The target is a phage protein from Staphylococcus.

Target sequence: MKNETLVIQIQDRRYFEETDELGRNYIGYSPDLSDEQIYEAARGFWSLNPSRVFQIDRIFVVYNDRIVLEANLTGLQRIHNGRYYFTGDIINNSEYVGKNIRLNKSQNRVNYIDTLELEDRIY

Starting minibinder sequence: QTKAERIPRFFLSNGPSREERIKRAVGLFNFVFDKPTDPFEEFEKLSEEELDALIRLLAELFEEEEEQ

In silico complex, binder last:
């Protein structure tokens, strides 16, 4: 069975009047976020496959083709309509954060990519 | 069905701390029972053998639920 990396692409930071189930009134990334703020922005809500998610070996959060966070999965929680949020531990001193990653422009924002294959895309 | 195929890779970590294994057990427990609880302290009291047995039970429940 292949090891997969969960790759999550996030967009520009936006704010909303209402908070969501995680207490967030925002989505997305901005350059001055702490690692914890990036994690909170990226952890949900996603259409995920639980059987596949519990098989991954790491999470990359990507903004504009740059890896901005690495985390390990610690859990997954259901919300409504097949959507989830995850919990995880942020990887401090990640060898990957700050590097570029080649992703297909037509790919969904959430992807499961073979971990070994992905190494060829990181530069 | 092999043993590796019956246990989600989430539990077959190559060397996590005991704390990380407990966090993963809490995470799967909350997923299987569909409640955001925090039984970390209760799981922390388990022996290594008891923690392994809990993880195997949760993996079996997870597999059963995903088959529905």
């Amino acid at each position: 069975m292949k090891n997969e990396t969960l790759v999550i692409q996030i967009q520009d930071r936006r704010y909303f009047e209402e908070t969501d189930e995680l207490g967030r009134n925002y989505i997305g990334y901005s350059p001055d976020l702490s690692d914890e703020q990036i994690y909170e922005a990226a952890r949900g809500f996603w259409s995920l496959n639980p059987s596949r998610v519990f098989q991954i070996d790491r999470i990359f959060v990507v903004y504009n083709d740059r890896i901005v966070l690495e985390a390990n999965l610690t859990g997954l929680q259901r919300i409504h309509n097949g959507r989830y949020y995850f919990t995880g531990d942020i990887i401090n001193n990640s060898e990957y954060v700050g590097k570029n990653i080649r992703l297909n422009k037509s790919q969904n924002r959430v992807n499961y990519i073979d971990t070994l294959e992905l190494e060829d895309r990181i530069y | 069905q092999t043993k590796a195929e019956r246990i989600p890779r989430f539990f077959l970590s190559n060397g996590p701390s005991r704390e990380e294994r407990i966090k993963r057990a809490v995470g799967l427990f909350n997923f299987v029972f569909d409640k955001p609880t925090d039984p970390f302290e209760e799981f922390e009291k388990l022996s290594e053998e008891e923690l392994d047995a809990l993880i195997r039970l949760l993996a079996e429940l997870f597999e059963e639920e995903e088959e529905q």

All structures, and all gains, losses and ties in binding, are computed rather than measured.

## Trial 1

The F31M/E65R variant is assessed first, and its predicted binding is far weaker than that of the starting design, which remains the running best. Binder F31 nestles among target P50, F54, L76, R78 and Y84, while binder E65 forms a salt bridge with target R78. The variant cannot be placed reliably. Methionine may fill the ring's site poorly and arginine may repel target R78, but these effects are not separated.

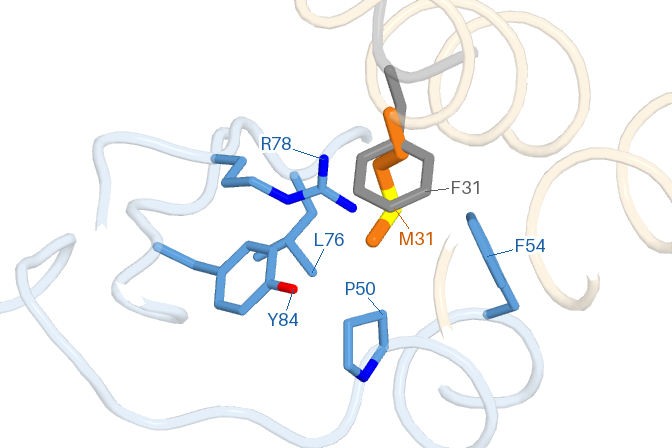
F31M beside target P50, F54, L76, R78 and Y84, with the old side chain gray, the new one orange and target residues blue. Each close-up shows one of several predicted models, with close polar atoms joined by dashes; a bond that most other predictions lack is treated as absent in the text.

## Trial 2

Consider E20R with E44A. Relative to the running best, predicted affinity is raised, and both substitutions are carried forward. In helix 2, binder E20 only grazes target N72, whereas R20 rests against it and forms a salt bridge with target D57. Binder position 44, in helix 3, has no lasting contact either way. The new charge pair is the likelier cause, although binder R9 loses a hydrogen bond to the backbone of target K2.

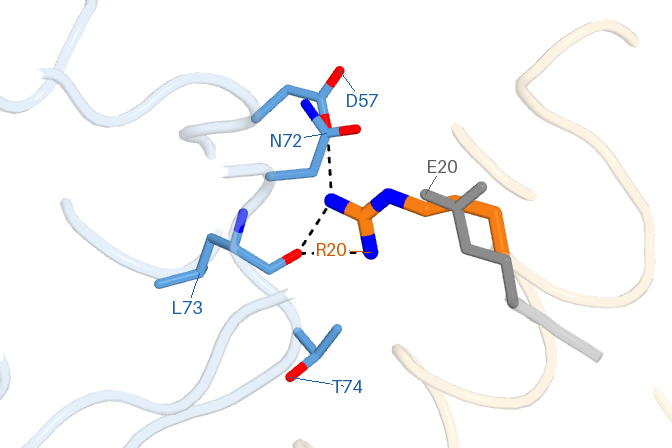
E20R with target D57, N72, L73 and T74.

## Trial 3

The G27L/F62Y variant shows much poorer predicted binding than the running best. Binder G27, in helix 2, lies close to target F54 and T74 to L76, and binder F62, in helix 4, contacts target P50, S51 and F54. No dependable binding arrangement emerges for the variant. Leucine could crowd the target strand, and the tyrosine hydroxyl could be awkward to bury.

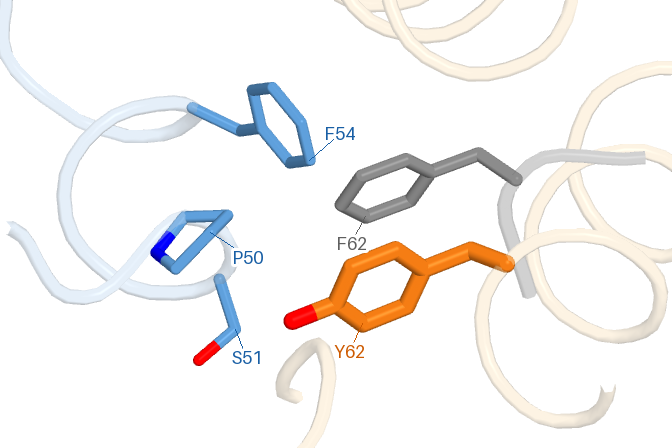
F62Y with target P50, S51 and F54.

## Trial 4

Computed for R20A with L28F: weaker binding than the running best. Alanine gives up the salt bridge to target D57 and the contact with target N72. Binder F28 meets target F54, as leucine does, but the binder shifts and its F10 reaches target D57. Loss of the charge pair would fit trial 2, though the bulkier ring may also matter.

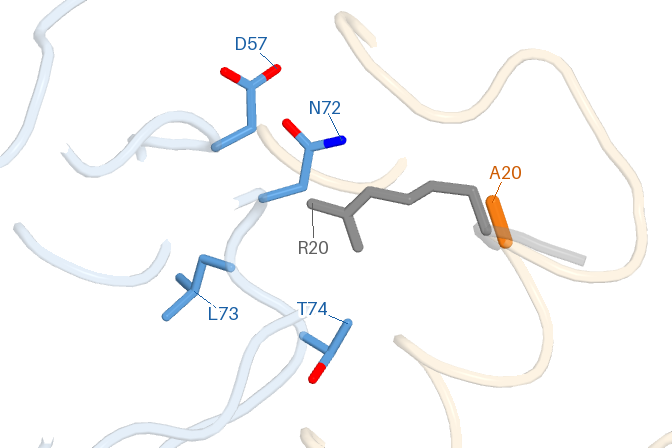
R20A with target D57, N72, L73 and T74.

## Trial 5

Pairing F11A with F31H greatly weakens predicted affinity relative to the running best. Binder F11, in helix 1, makes no persistent target contact, whereas binder F31 occupies the largely hydrophobic site around target F54 and L76. The variant's placement is uncertain. A smaller, more polar histidine probably suits that site badly, although F11A might also disturb the binder's fold.

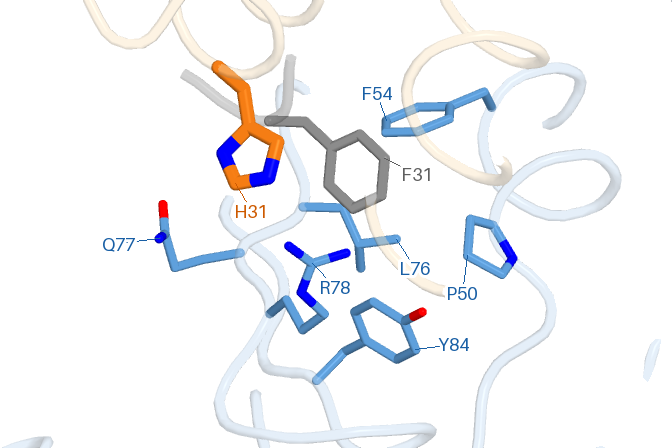
F31H among target P50, F54, L76, Q77, R78 and Y84.

## Trial 6

The variant assessed here is P8A/R20E, and its modelled binding is far weaker than that of the running best. Binder P8, in helix 1, has no stable target partner, while R20E puts a negative charge where arginine pairs with target D57. No reliable complex results. Repulsion is plausible, but the starting design docks with E20, so P8A or the retained E44A may contribute.

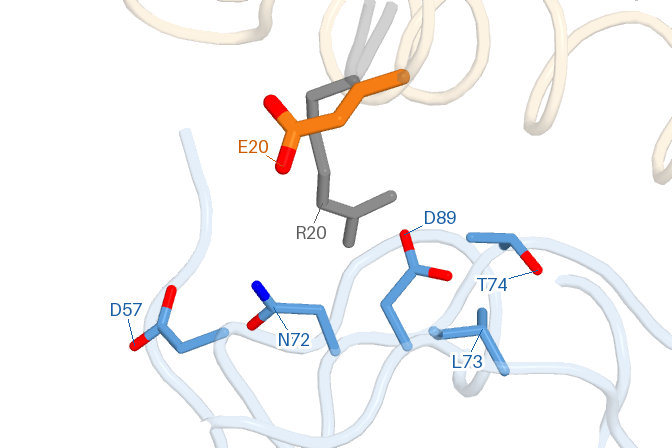
R20E with target D57, N72, L73, T74 and D89.

## Trial 7

Consider G27I alone. Relative to the running best, computed affinity is sharply lowered. Glycine, having no side chain, lets binder helix 2 skim target F54, T74, G75 and L76, whereas the isoleucine variant has no well-defined position on the target. This isolated substitution suggests that the gap is too tight for a bulky residue.

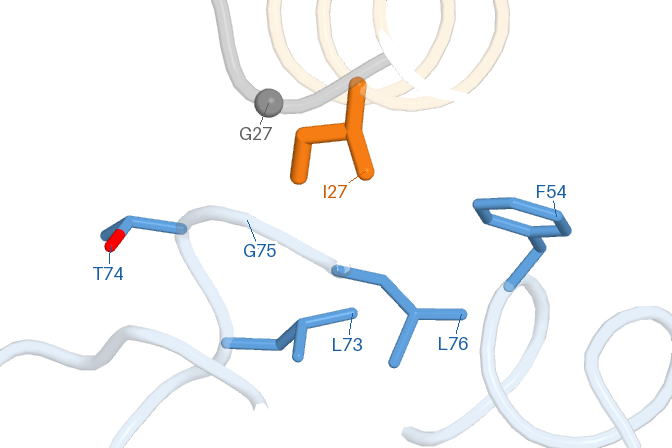
G27I facing target F54, L73, T74, G75 and L76.

## Trial 8

The L28A/D34H variant shows far poorer predicted binding than the running best. Binder L28 leans on target F54, and binder loop residue D34 lightly touches target Q77 and R78. The variant cannot be positioned with confidence. Alanine may leave the target's ring poorly covered, and histidine removes a negative charge near its arginine. Either could account for the loss.

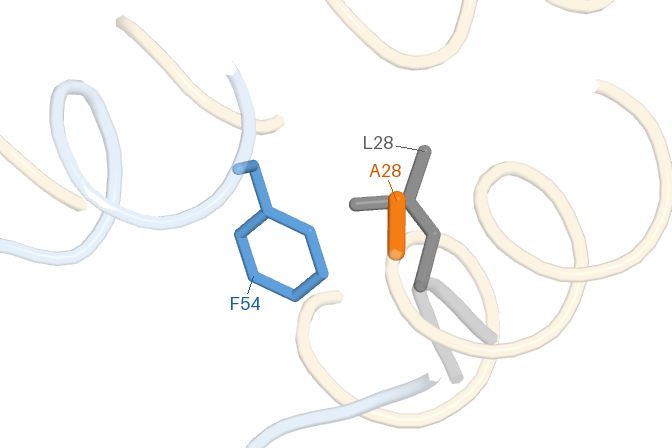
L28A next to target F54.

## Trial 9

Computed for P16F with E65L: tighter binding, making this variant the running best. Binder loop residue P16 has no lasting contact, but F16 lies against target D57. In helix 4, binder E65 has by now lost its steady contact, and L65 just brushes target R78. Binder K3 also gains target S51, and binder F10 gains target I56 and D57. Broader packing may explain the improvement, which cannot be assigned to either substitution alone.

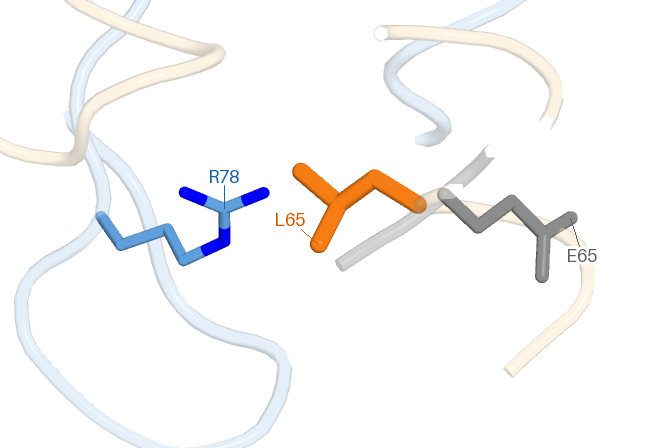
E65L near target R78.

## Trial 10

The substitution I7V weakens predicted affinity relative to the running best. Binder I7, in helix 1, contacts target F54, which the shorter valine does not hold. Binder K3 loses target S51, and binder F10 trades target I56 and D57 for F54. Isoleucine's extra carbon appears to help set how this helix lies on the target.

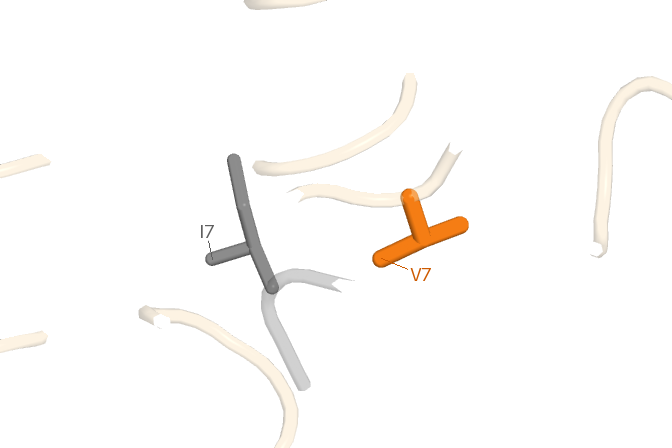
I7V with the old binder laid onto the new pose, and no target residue near enough to draw.

## Trial 11

It is the K3L variant that is assessed here, and its predicted binding is stronger than that of the running best, which it replaces. Both side chains, near the start of helix 1, contact target S51, and binder R6 now gains a hydrogen bond to target Q55. Leucine may pack there without the cost of partly burying a charge, or may steady the helix.

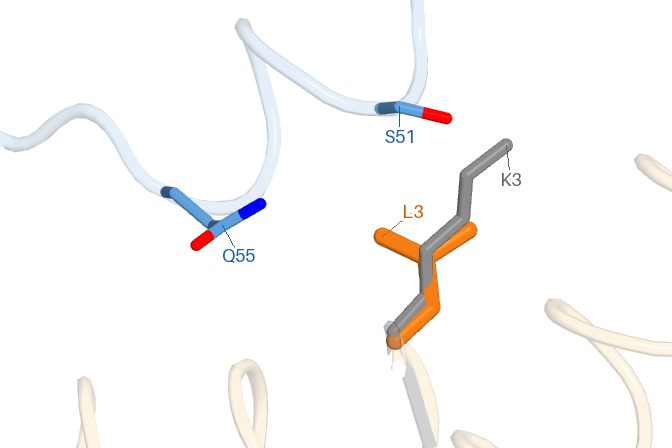
K3L with target S51 and Q55.

## Trial 12

Consider F11I with E66M. Expected affinity is raised over the running best, and both substitutions are kept. Binder F11 grazes target F54, while I11 makes no regular contact. In helix 4, binder M66 rests on target P50, as glutamate does. Methionine may better match the nonpolar proline ring, but the contacts alone do not explain the gain.

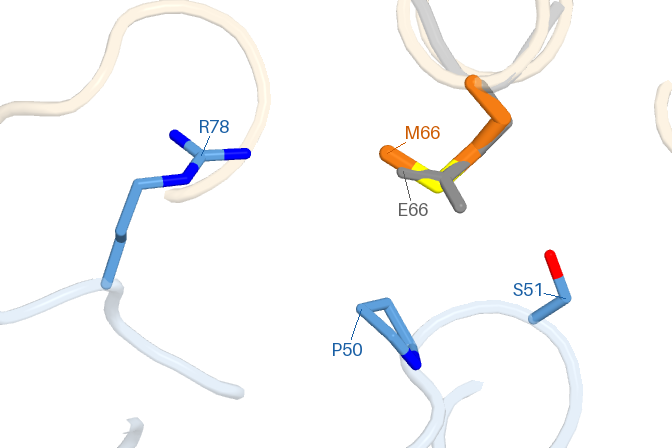
E66M with target P50, S51 and R78.

## Trial 13

The R9Y/F10S variant shows much poorer computed binding than the running best. Binder R9 contacts target M1, which tyrosine fails to retain. Binder F10 spans target Q55, I56 and D57, whereas serine scarcely reaches Q55. Binder L3 and R6 also lose target S51 and Q55, respectively, suggesting that the pair of substitutions loosens helix 1 as a whole.

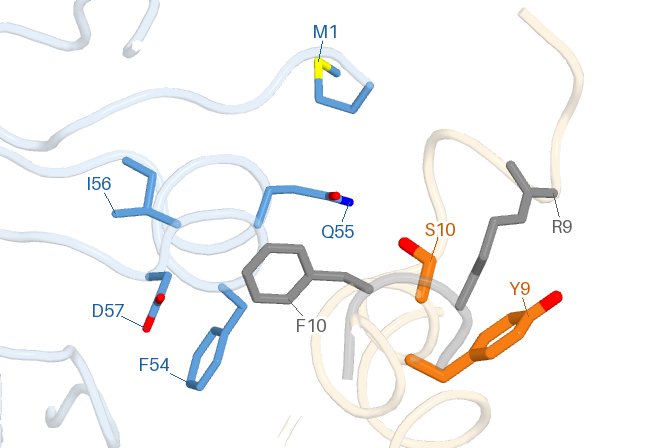
R9Y and F10S with target M1, F54, Q55, I56 and D57.

## Trial 14

Computed for P36E with L57E: essentially unaltered binding, so the running best stands. Binder loop residue P36 brushes target Q77 and Y85, while E36 hydrogen-bonds to Y85. Binder K35 adds a backbone hydrogen bond with target Q77, and binder position 57, in helix 4, stays out of steady contact. The new bonds may do little more than replace bonds to water, or L57E may offset them.

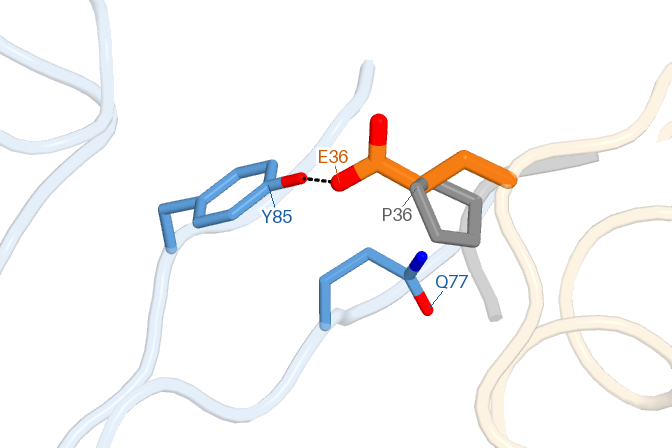
P36E with target Q77 and Y85.

## Trial 15

Combining K23S with G27L greatly weakens predicted affinity relative to the running best. In helix 2, binder K23 lies along target T74 and forms a salt bridge with target D89, and serine does neither. Binder L27 does contact target V53 and L73 to G75, but helix 1 contacts rearrange, with binder R6 leaving target Q55 for M1. Leucine may wedge the surfaces out of alignment, compounding the lost charge pair.

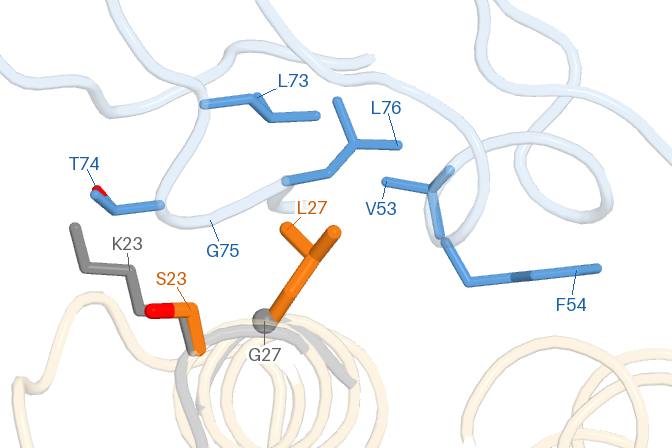
K23S and G27L with target V53, F54 and L73 to L76, the old binder laid onto the new pose.

## Trial 16

Here the I7V/K35Q variant is assessed, and its modelled binding is far weaker than that of the running best. Binder I7 now contacts target Q55, and valine again falls short. Binder loop position 35 only grazes target Q77 either way. Binder L3 and R6 lose their partners, although binder R20 and R24 gain polar bonds to target N72 and D57, respectively. Trial 10 makes I7V a likely contributor.

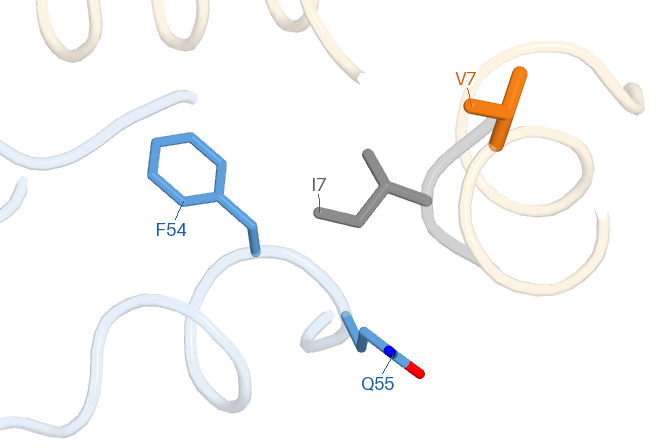
I7V with target F54 and Q55.

## Trial 17

Consider G27D with F62N. Relative to the running best, predicted affinity is greatly lowered. Aspartate introduces a charge where binder G27 closely approaches the target strand, and asparagine removes the ring covering target P50, S51 and F54. The variant yields no trustworthy complex, and either mismatch could be responsible.

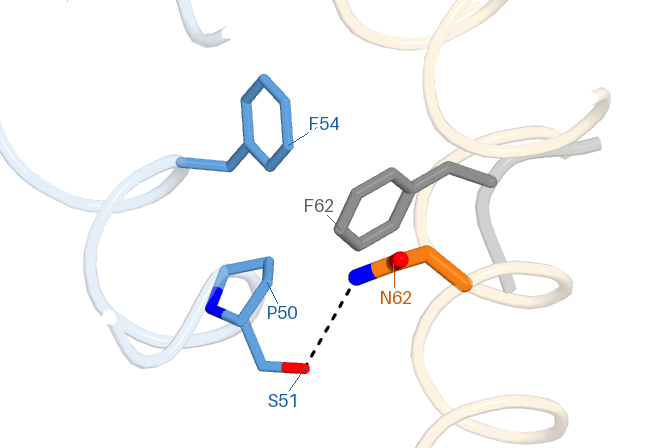
F62N with target P50, S51 and F54.

## Trial 18

The R6K/F10L variant shows about the same predicted binding as the running best and is not adopted. Both new side chains still contact target Q55. However, binder K6 lacks arginine's hydrogen bond, binder L10 misses target I56 and D57, and binder R24 loses its bond to the backbone of target L73. Compared with trial 13, this suggests that keeping helix 1 packed matters more than these particular contacts.

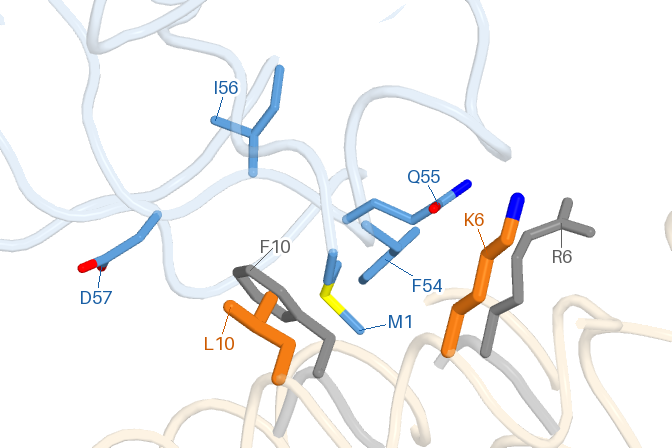
R6K and F10L with target M1, F54, Q55, I56 and D57.

## Final design and target preferences

The overall best is the design from trial 12. It carries K3L, F11I, P16F, E20R, E44A, E65L and E66M, and is predicted to bind far better than the starting design.

Final sequence: QTLAERIPRFILSNGFSRERRIKRAVGLFNFVFDKPTDPFEEFAKLSEEELDALIRLLAELFEELMEQ

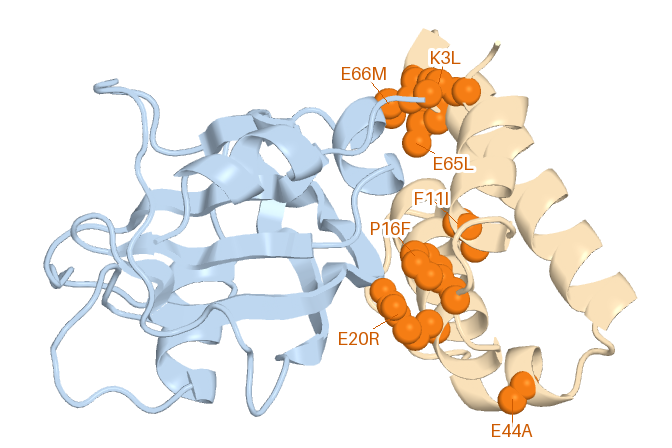
The final complex, with the target pale blue, the binder pale orange and side chains that differ from the start as orange spheres.

The predictions favor hydrophobic cover over target P50, F54 and L76, supplied by binder F31 and F62 together with L28 and M66. Around this patch they favor complementary charges: binder R20 for target D57, binder K23 for target D89 and binder D34 for target R78. Binder R24 adds hydrogen bonds to the target backbone, and binder F16 extends the packing to target D57. Along helix 1, the favored binder has leucine at 3, isoleucine at 7, a long basic residue at 6 and a sizeable nonpolar residue at 10, facing target S51 and Q55.

The clearest things to avoid in the binder are bulk at G27 and valine at position 7, each unfavorable in isolation. Paired substitutions also argue, less directly, against small or polar replacements for F10, L28, F31 and F62, and against removing the positive charges at positions 20 and 23.